User: The target is a lytic transglycosylase domain-containing protein from Sphingomonadales, possibly just one domain of it.

Target sequence: MIAATALLSLGTSFSAEAAAYLFWRPPVFTGTPVKGDEPGLGLPMPKATAKETAAHLLWNMRAGLNVAALQCQFAPALMTVRNYNEILRQHGEELNGAYQSISGYFKRTGGKAWQTALDQYTTRTYNGFSTLYAQMGFCETAGSIGRDALDRRKGDLHTTAETRMREFRNSLVPAGDGLYALRLSYIQTNMQLPSLDAKCWDKKDRLRKACGGTA

Starting minibinder, 63 residues: SMSEKDLDYLFSKSQEARKIIKEEGYIISKELATILHEIFDVLYDYYGGDEFRALETVYKLVN

A model of the two together, with the target as the first chain:
């Protein structure tokens, strides 16, 4: 169903699937799924295995969500702190496995100084998300990625990293102000809550078309 | 700032809403609409009556 039930209240939609209520998505940072060892998504890991590259990607996502939990508390409704803590609780085994794979990489490749190299890797990875600008764009993207991660089944956290990490990295750049102005305009013209008026609900508790329902 | 109790409430309610949206798609049920209003009411109060900011934040939390 195209947004046909929104025809009288919204006119044209910004997306083919958008309804007036919750399914319009504002513009986001561009991000296609990540290919394995793609440069620019984290520190170089020469001679990493496919497993080590996947662990590296997942660990980078964790680091970014950690930075957001610390830096985004000015917007507490984004839930970056609670998202991060709950992700650690729900997906702790997968995250620990990623760290073990990365530790194994440095033990294999780092020679006598492997512990120092691992420590530098973790510090530099964390610092790669710490920026002084574009904070709202980063914080909102981190919130969205965190919610995606929370909705993954145990063992499936890597899917969020594979699909969203390019977007996450792109959110670190200072491009956010124009996108936020556009999003406010979209909200002001295209969003409202479904009415709770009893006249708007049929016997099956579905929103009637006269009130913006789709069925 | 928002209280810890309000943050816990919003966190729990937004997770509930996202689950319904995933399961039912774009069909708006009375259950979902009720949850959206519950989230909105807390945000509206927190934002001092700024309806558009509260709506924007509902949108962020459930997407």
């Amino acid at each position: 169903m195209i947004a046909a039930t929104a025809l009288l209240s919204l006119g044209t939609s910004f997306s083919a699937e958008a309804a007036a209520y919750l399914f319009w998505r504002p513009p986001v940072f561009t991000g296609t799924p990540v290919k394995g060892d793609e440069p620019g998504l984290g520190l170089p890991m020469p001679k990493a295995t496919a497993k080590e590259t996947a662990a590296h990607l997942l660990w980078n996502m964790r680091a970014g969500l950690n930075v957001a939990a610390l830096q985004c508390q000015f917007a507490p409704a984004l839930m970056t702190v609670r998202n991060y803590n709950e992700i650690l609780r729900q997906h702790g085994e997968e995250l620990n496995g990623a760290y073990q794979s990365i530790s194994g990489y440095f033990k294999r490749t780092g020679g006598k100084a492997w512990q120092t190299a691992l420590d530098q890797y973790t510090t530099r990875t964390y610092n790669g998300f710490s920026t002084l600008y574009a904070q709202m764009g980063f914080c909102e993207t981190a919130g969205s990625i965190g919610r995606d991660a929370l909705d993954r089944r145990k063992g499936d956290l890597h899917t969020t990293a594979e699909t969203r990490m390019r977007e996450f990295r792109n959110s670190l750049v200072p491009a956010g102000d124009g996108l936020y102005a556009l999003r406010l305009s979209y909200i002001q013209t295209n969003m409202q809550l479904p009415s709770l008026d009893a006249k708007c609900w049929d016997k099956k508790d579905r929103l009637r078309k006269a009130c913006g329902g789709t069925a | 700032s928002m209280s810890e109790k309000d943050l816990d409430y919003l966190f729990s309610k937004s997770q509930e809403a996202r689950k319904i949206i995933k399961e039912e798609g774009y069909i708006i049920s009375k259950e979902l609409a009720t949850i959206l209003h519950e989230i909105f009411d807390v945000l509206y109060d927190y934002y001092g009556g700024d309806e558009f900011r509260a709506l924007e934040t509902v949108y962020k939390l459930v997407n």

Where is the site?

Expert: It spans helical target residues around P76–E86, E140–D151 and Y180–L184, plus loop residues including M79 and M191–L207. The structures are modeled, so every binding effect is a prediction.

User: Would the L36K, F52K, E56Y variant improve on the starting binder?

Expert: Yes, a predicted improvement. In helix 3, E56 only grazes target L184, whereas Y56 packs against Y180, R183, L184 and M191, plausibly supplying missing surface. K52 trades target Q188 for I187, and helix 2's K36 trades P194 for L193. No substitution earns the credit alone, and all three carry forward.

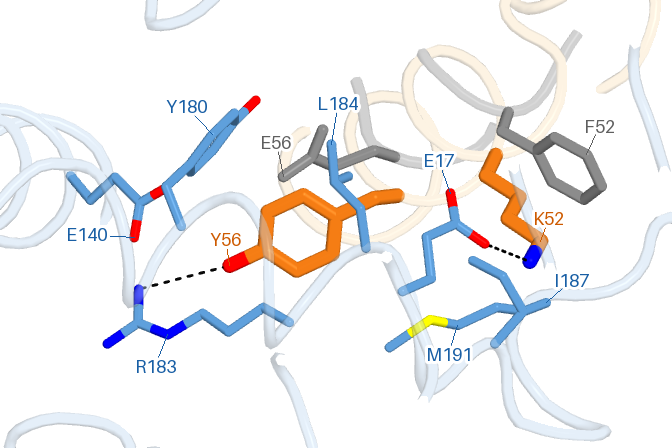
E56Y and F52K near target Y180, R183, L184 and I187, with old side chains gray, new ones orange and target residues blue. Dashes in these pictures mark polar contacts in a single prediction; some don't hold up in repeat predictions, and the text doesn't count them.

User: Is adding A33I, Y46F and K52H bad news for binding?

Expert: Yes, it is predicted to be. Helix 2's I33 adds target L196 to alanine's contacts with P194 and W201, but binder I28 loses its backbone hydrogen bond to L207, perhaps because extra bulk shifts that loop. H52 loses target I187, and F46, like tyrosine, just brushes P76. The previous design stays.

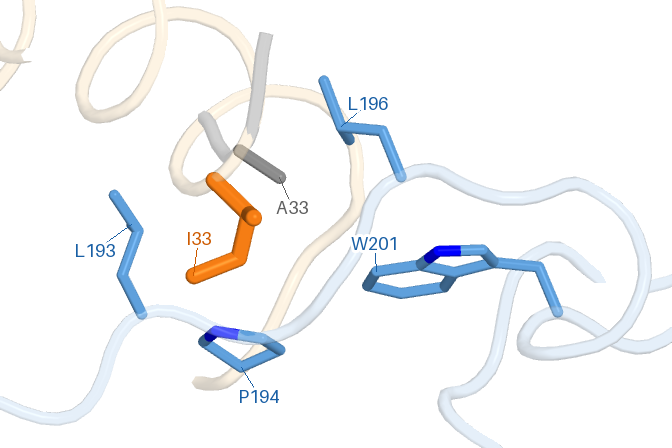
A33I beside target P194, L196 and W201.

User: Does the F11R, Y56W variant hold the target as well?

Expert: No, far less well in the model. Helix 1's F11 lies against target M79, R82, N83, E86 and L150. Arginine bonds with N83 and E86, but loses L150 and brings positive charge near R82. W56 gains target E140 while losing Y180 and R183. Neither is kept.

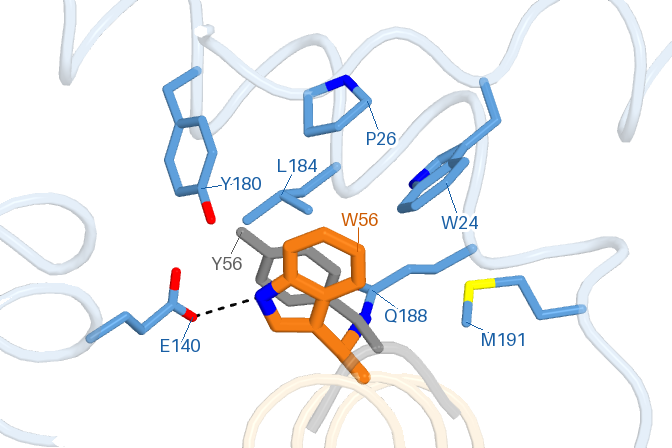
Y56W among target E140, Y180, L184 and M191.

User: What would you expect from F11L with L55A?

Expert: Probably much weaker binding. Both shrink hydrophobic side chains: F11 in its broad target patch, and helix 3's L55 against target L193. The variant has no reliable placement, so lost packing is only an inference.

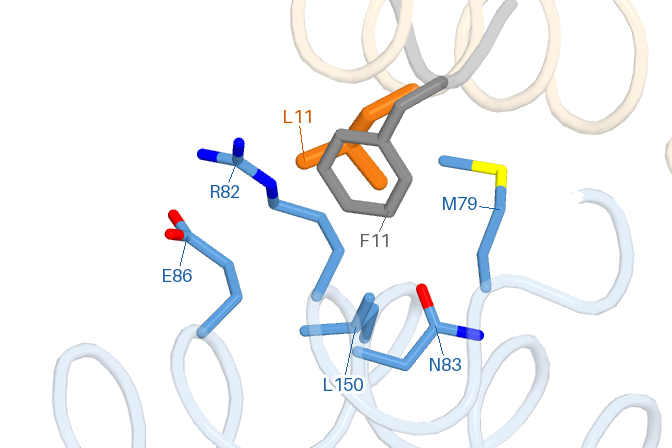
F11L by target M79, R82, N83, E86 and L150.

User: What's the likely effect of F11I, K36R and Y56D?

Expert: Likely a large loss, with no dependable bound structure. R36 keeps the charge of the lysine that touches target L193, but the other substitutions remove aromatic rings. Aspartate seems poorly suited to target L184 and M191.

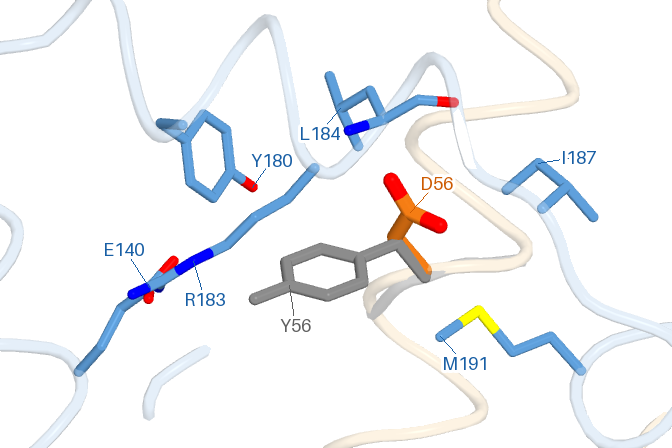
Y56D, overlaid on the earlier design's pose, near target E140, L184 and M191.

User: Will the target be bound less tightly after R18W and H37Y?

Expert: Yes, much less tightly, by prediction. Helix 1's W18 still packs against target R147 but cannot make arginine's salt bridge to D151. Helix 2's Y37 preserves histidine's contacts with target L193, P194 and L196, making the lost charge pair the more visible suspect. Both are dropped.

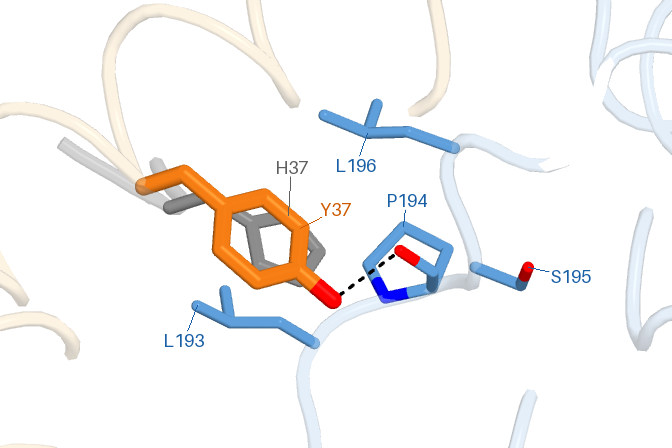
H37Y beside target L193, P194 and L196.

User: Would S14T with K22R improve on the best design so far?

Expert: Yes, a computed improvement. Both sit in helix 1. S14 has no consistent target contact, while threonine, with its extra methyl, reaches M79. K22 hydrogen-bonds to the backbone of target D151, whereas R22 packs against that residue and forms a salt bridge. Either could explain the gain, and both carry forward.

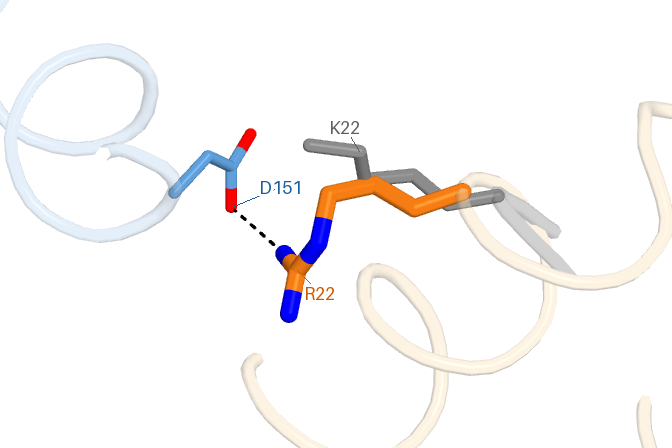
K22R next to target D151.

User: Are F11G and R18K bad news?

Expert: Yes, very bad news in the prediction, which cannot place the binder confidently. Glycine removes the ring against target M79 and L150 and may loosen helix 1. Lysine retains the charge that pairs with target D151, so it looks the milder change.

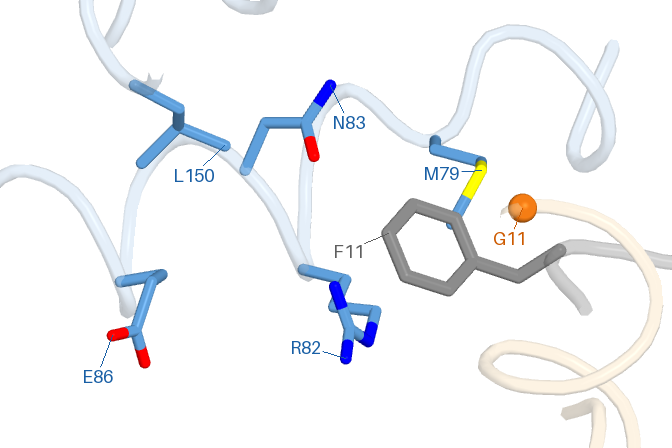
F11G facing target M79, R82 and L150.

User: Does the R22H, K52S, L61W variant hold on as well?

Expert: No, its modeled hold is far weaker. H22, shorter and mostly neutral, gives up the salt bridge to target D151. S52 picks up target I187. Helix 3's W61 adds target A77 to leucine's M79 and R147, but binder T14 loses M79, possibly through crowding. None is retained.

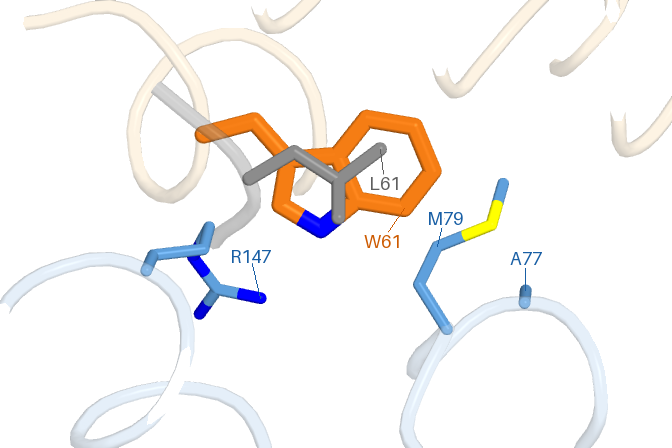
L61W against target A77, M79 and R147.

User: What should R18S, R53Y and L61D do to binding?

Expert: Probably weaken it greatly. S18 replaces the salt bridge to target D151 with a hydrogen bond, and helix 3's Y53 exchanges L184 packing for a hydrogen bond to E140. D61 pairs with target R147 but leaves M79, and binder F11 loses N83 and L150. The new polar contacts apparently cannot compensate.

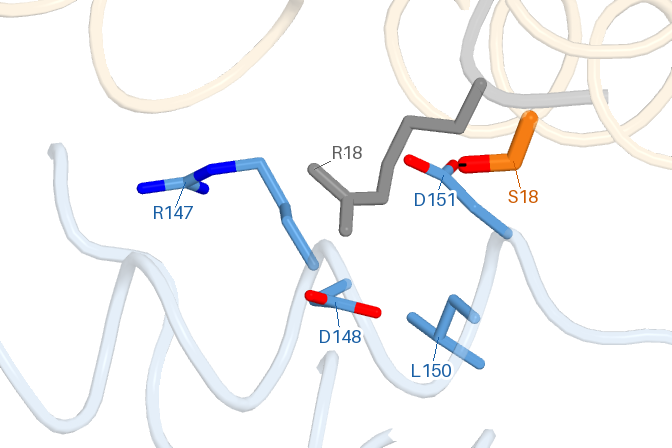
R18S near target R147, L150 and D151.

User: What's the likely effect of L7F, F40M and K52E?

Expert: Likely a large loss. Beforehand, helix 1's L7 rests on target P76 and R82, helix 2's F40 on L193, and K52 only skims L184. The variant reshapes hydrophobic contacts and reverses a charge, but without a trustworthy pose the cause is unresolved.

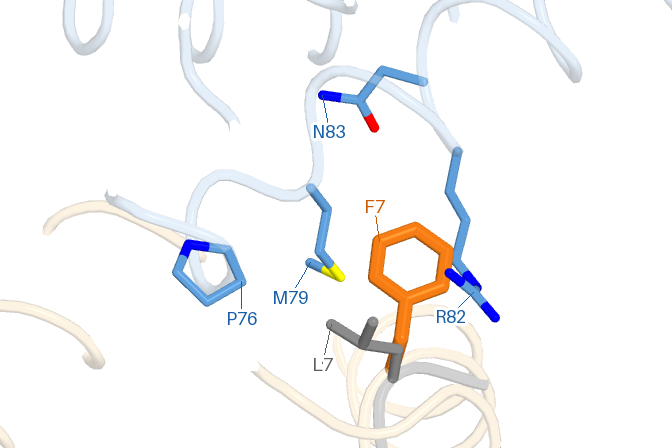
L7F, overlaid on the earlier design's pose, near target P76, M79 and R82.

User: Will binding be looser after F11H, L43P and Y56L?

Expert: Yes, much looser in the model, with no convincing placement. H11 is smaller and more polar than phenylalanine. L56 cannot make the hydrogen bond Y56 now has with target E140. L43 hardly touches target A77, but proline could disrupt helix 2.

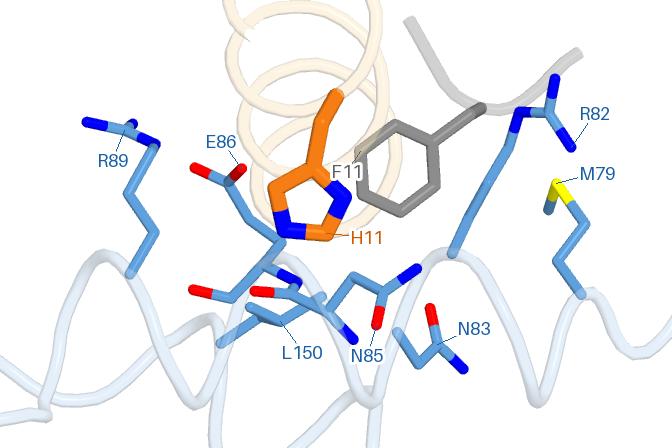
F11H, overlaid on the earlier design's pose, near target M79, R82 and E86.

User: Would L10A with F40M be an improvement?

Expert: No, a large predicted setback. Helix 1's L10 covers target A77 and M79, while alanine scarcely reaches M79, and binder T14 loses that contact too. M40 still meets target L193. Thinner packing around M79 is a plausible cause, though methionine may also replace the ring poorly.

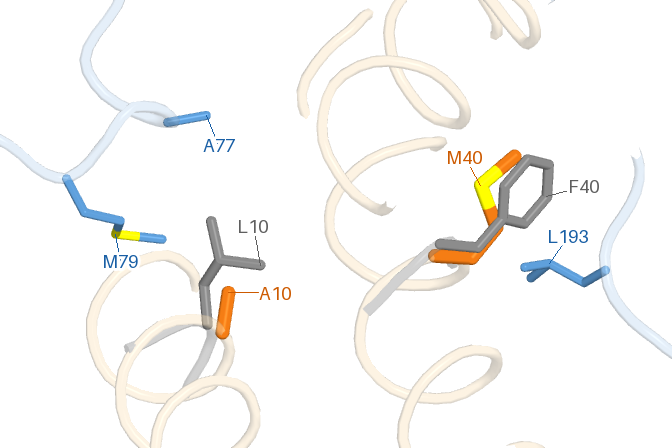
L10A and F40M with target A77, M79 and L193.

User: Are F11Q, T34M and K36Y bad news?

Expert: Yes, binding is predicted to fall sharply. Q11 keeps target M79 and hydrogen-bonds to R82, but loses N83, E86 and L150, suggesting it cannot cover the ring's footprint. In helix 2, Y36 moves from target L193 to L22, F23 and P194, while M34, like threonine, only brushes L196.

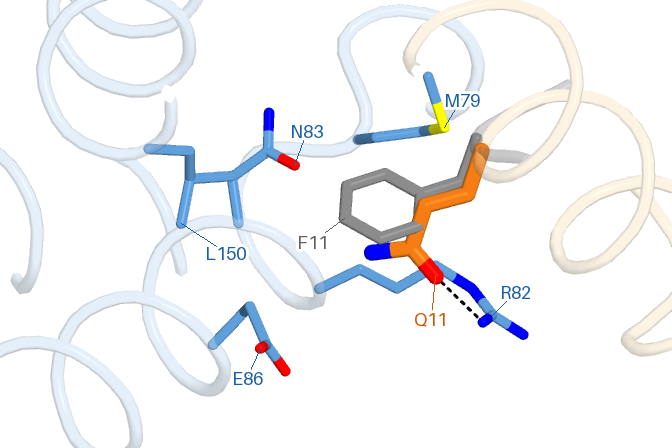
F11Q among target M79, R82, N83, E86 and L150.

User: Does the R18W, H37M, Y56W variant hold on as well?

Expert: No, far less well, as modeled. W18 again forfeits the salt bridge to target D151. M37 loses target L196 and the hydrogen bond to P194's backbone. W56 keeps its hydrogen bond to target E140 and packs widely, though no longer on M191; that breadth does not rescue the combination.

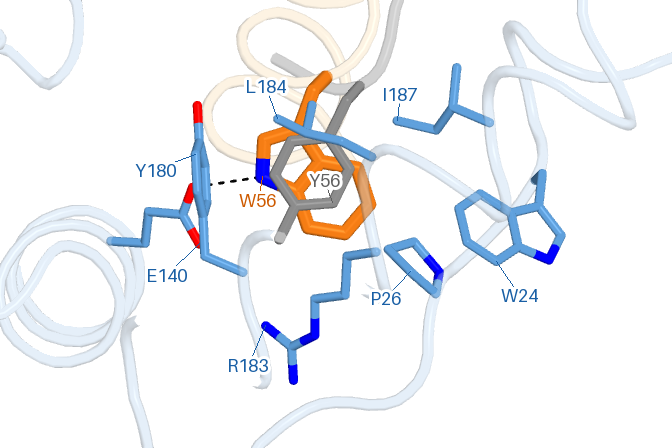
Y56W near target E140, Y180, R183, L184 and I187.

User: Which design comes out best overall?

Expert: The one carrying S14T, K22R, L36K, F52K and E56Y. It is predicted to bind far better than the start, with a confidently modeled interface.

Final sequence: SMSEKDLDYLFSKTQEARKIIREEGYIISKELATIKHEIFDVLYDYYGGDEKRALYTVYKLVN

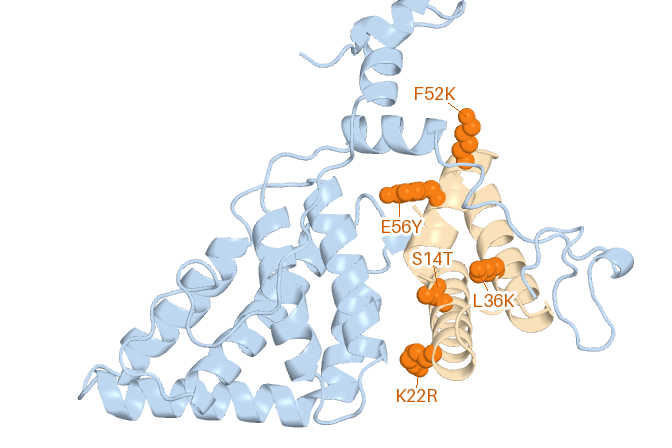
The final complex, with the target pale blue, the binder pale orange and side chains that differ from the start as orange spheres.

User: What does this target want from a binder?

Expert: The predictions favor nonpolar cover around target M79 from binder L10, F11, T14 and L61. Nearby, they favor acidic E4 and D8 opposite target R82, and arginines at 18 and 22 opposite D151.

Along the target's M191–L207 stretch, the best model uses binder F40 and L55 for hydrophobic packing, H37 for packing and a hydrogen bond, a small A33, and backbone hydrogen bonds from I28 and K30. Tyrosine suits position 56, lying against target L184 and M191 while bonding to E140.

The predictions argue against replacing F11, R18 or Y56, shrinking the hydrophobic side chains, or putting proline in helix 2. Added contacts do not guarantee a predicted gain, and because every variant combines substitutions, each single-position preference remains an inference.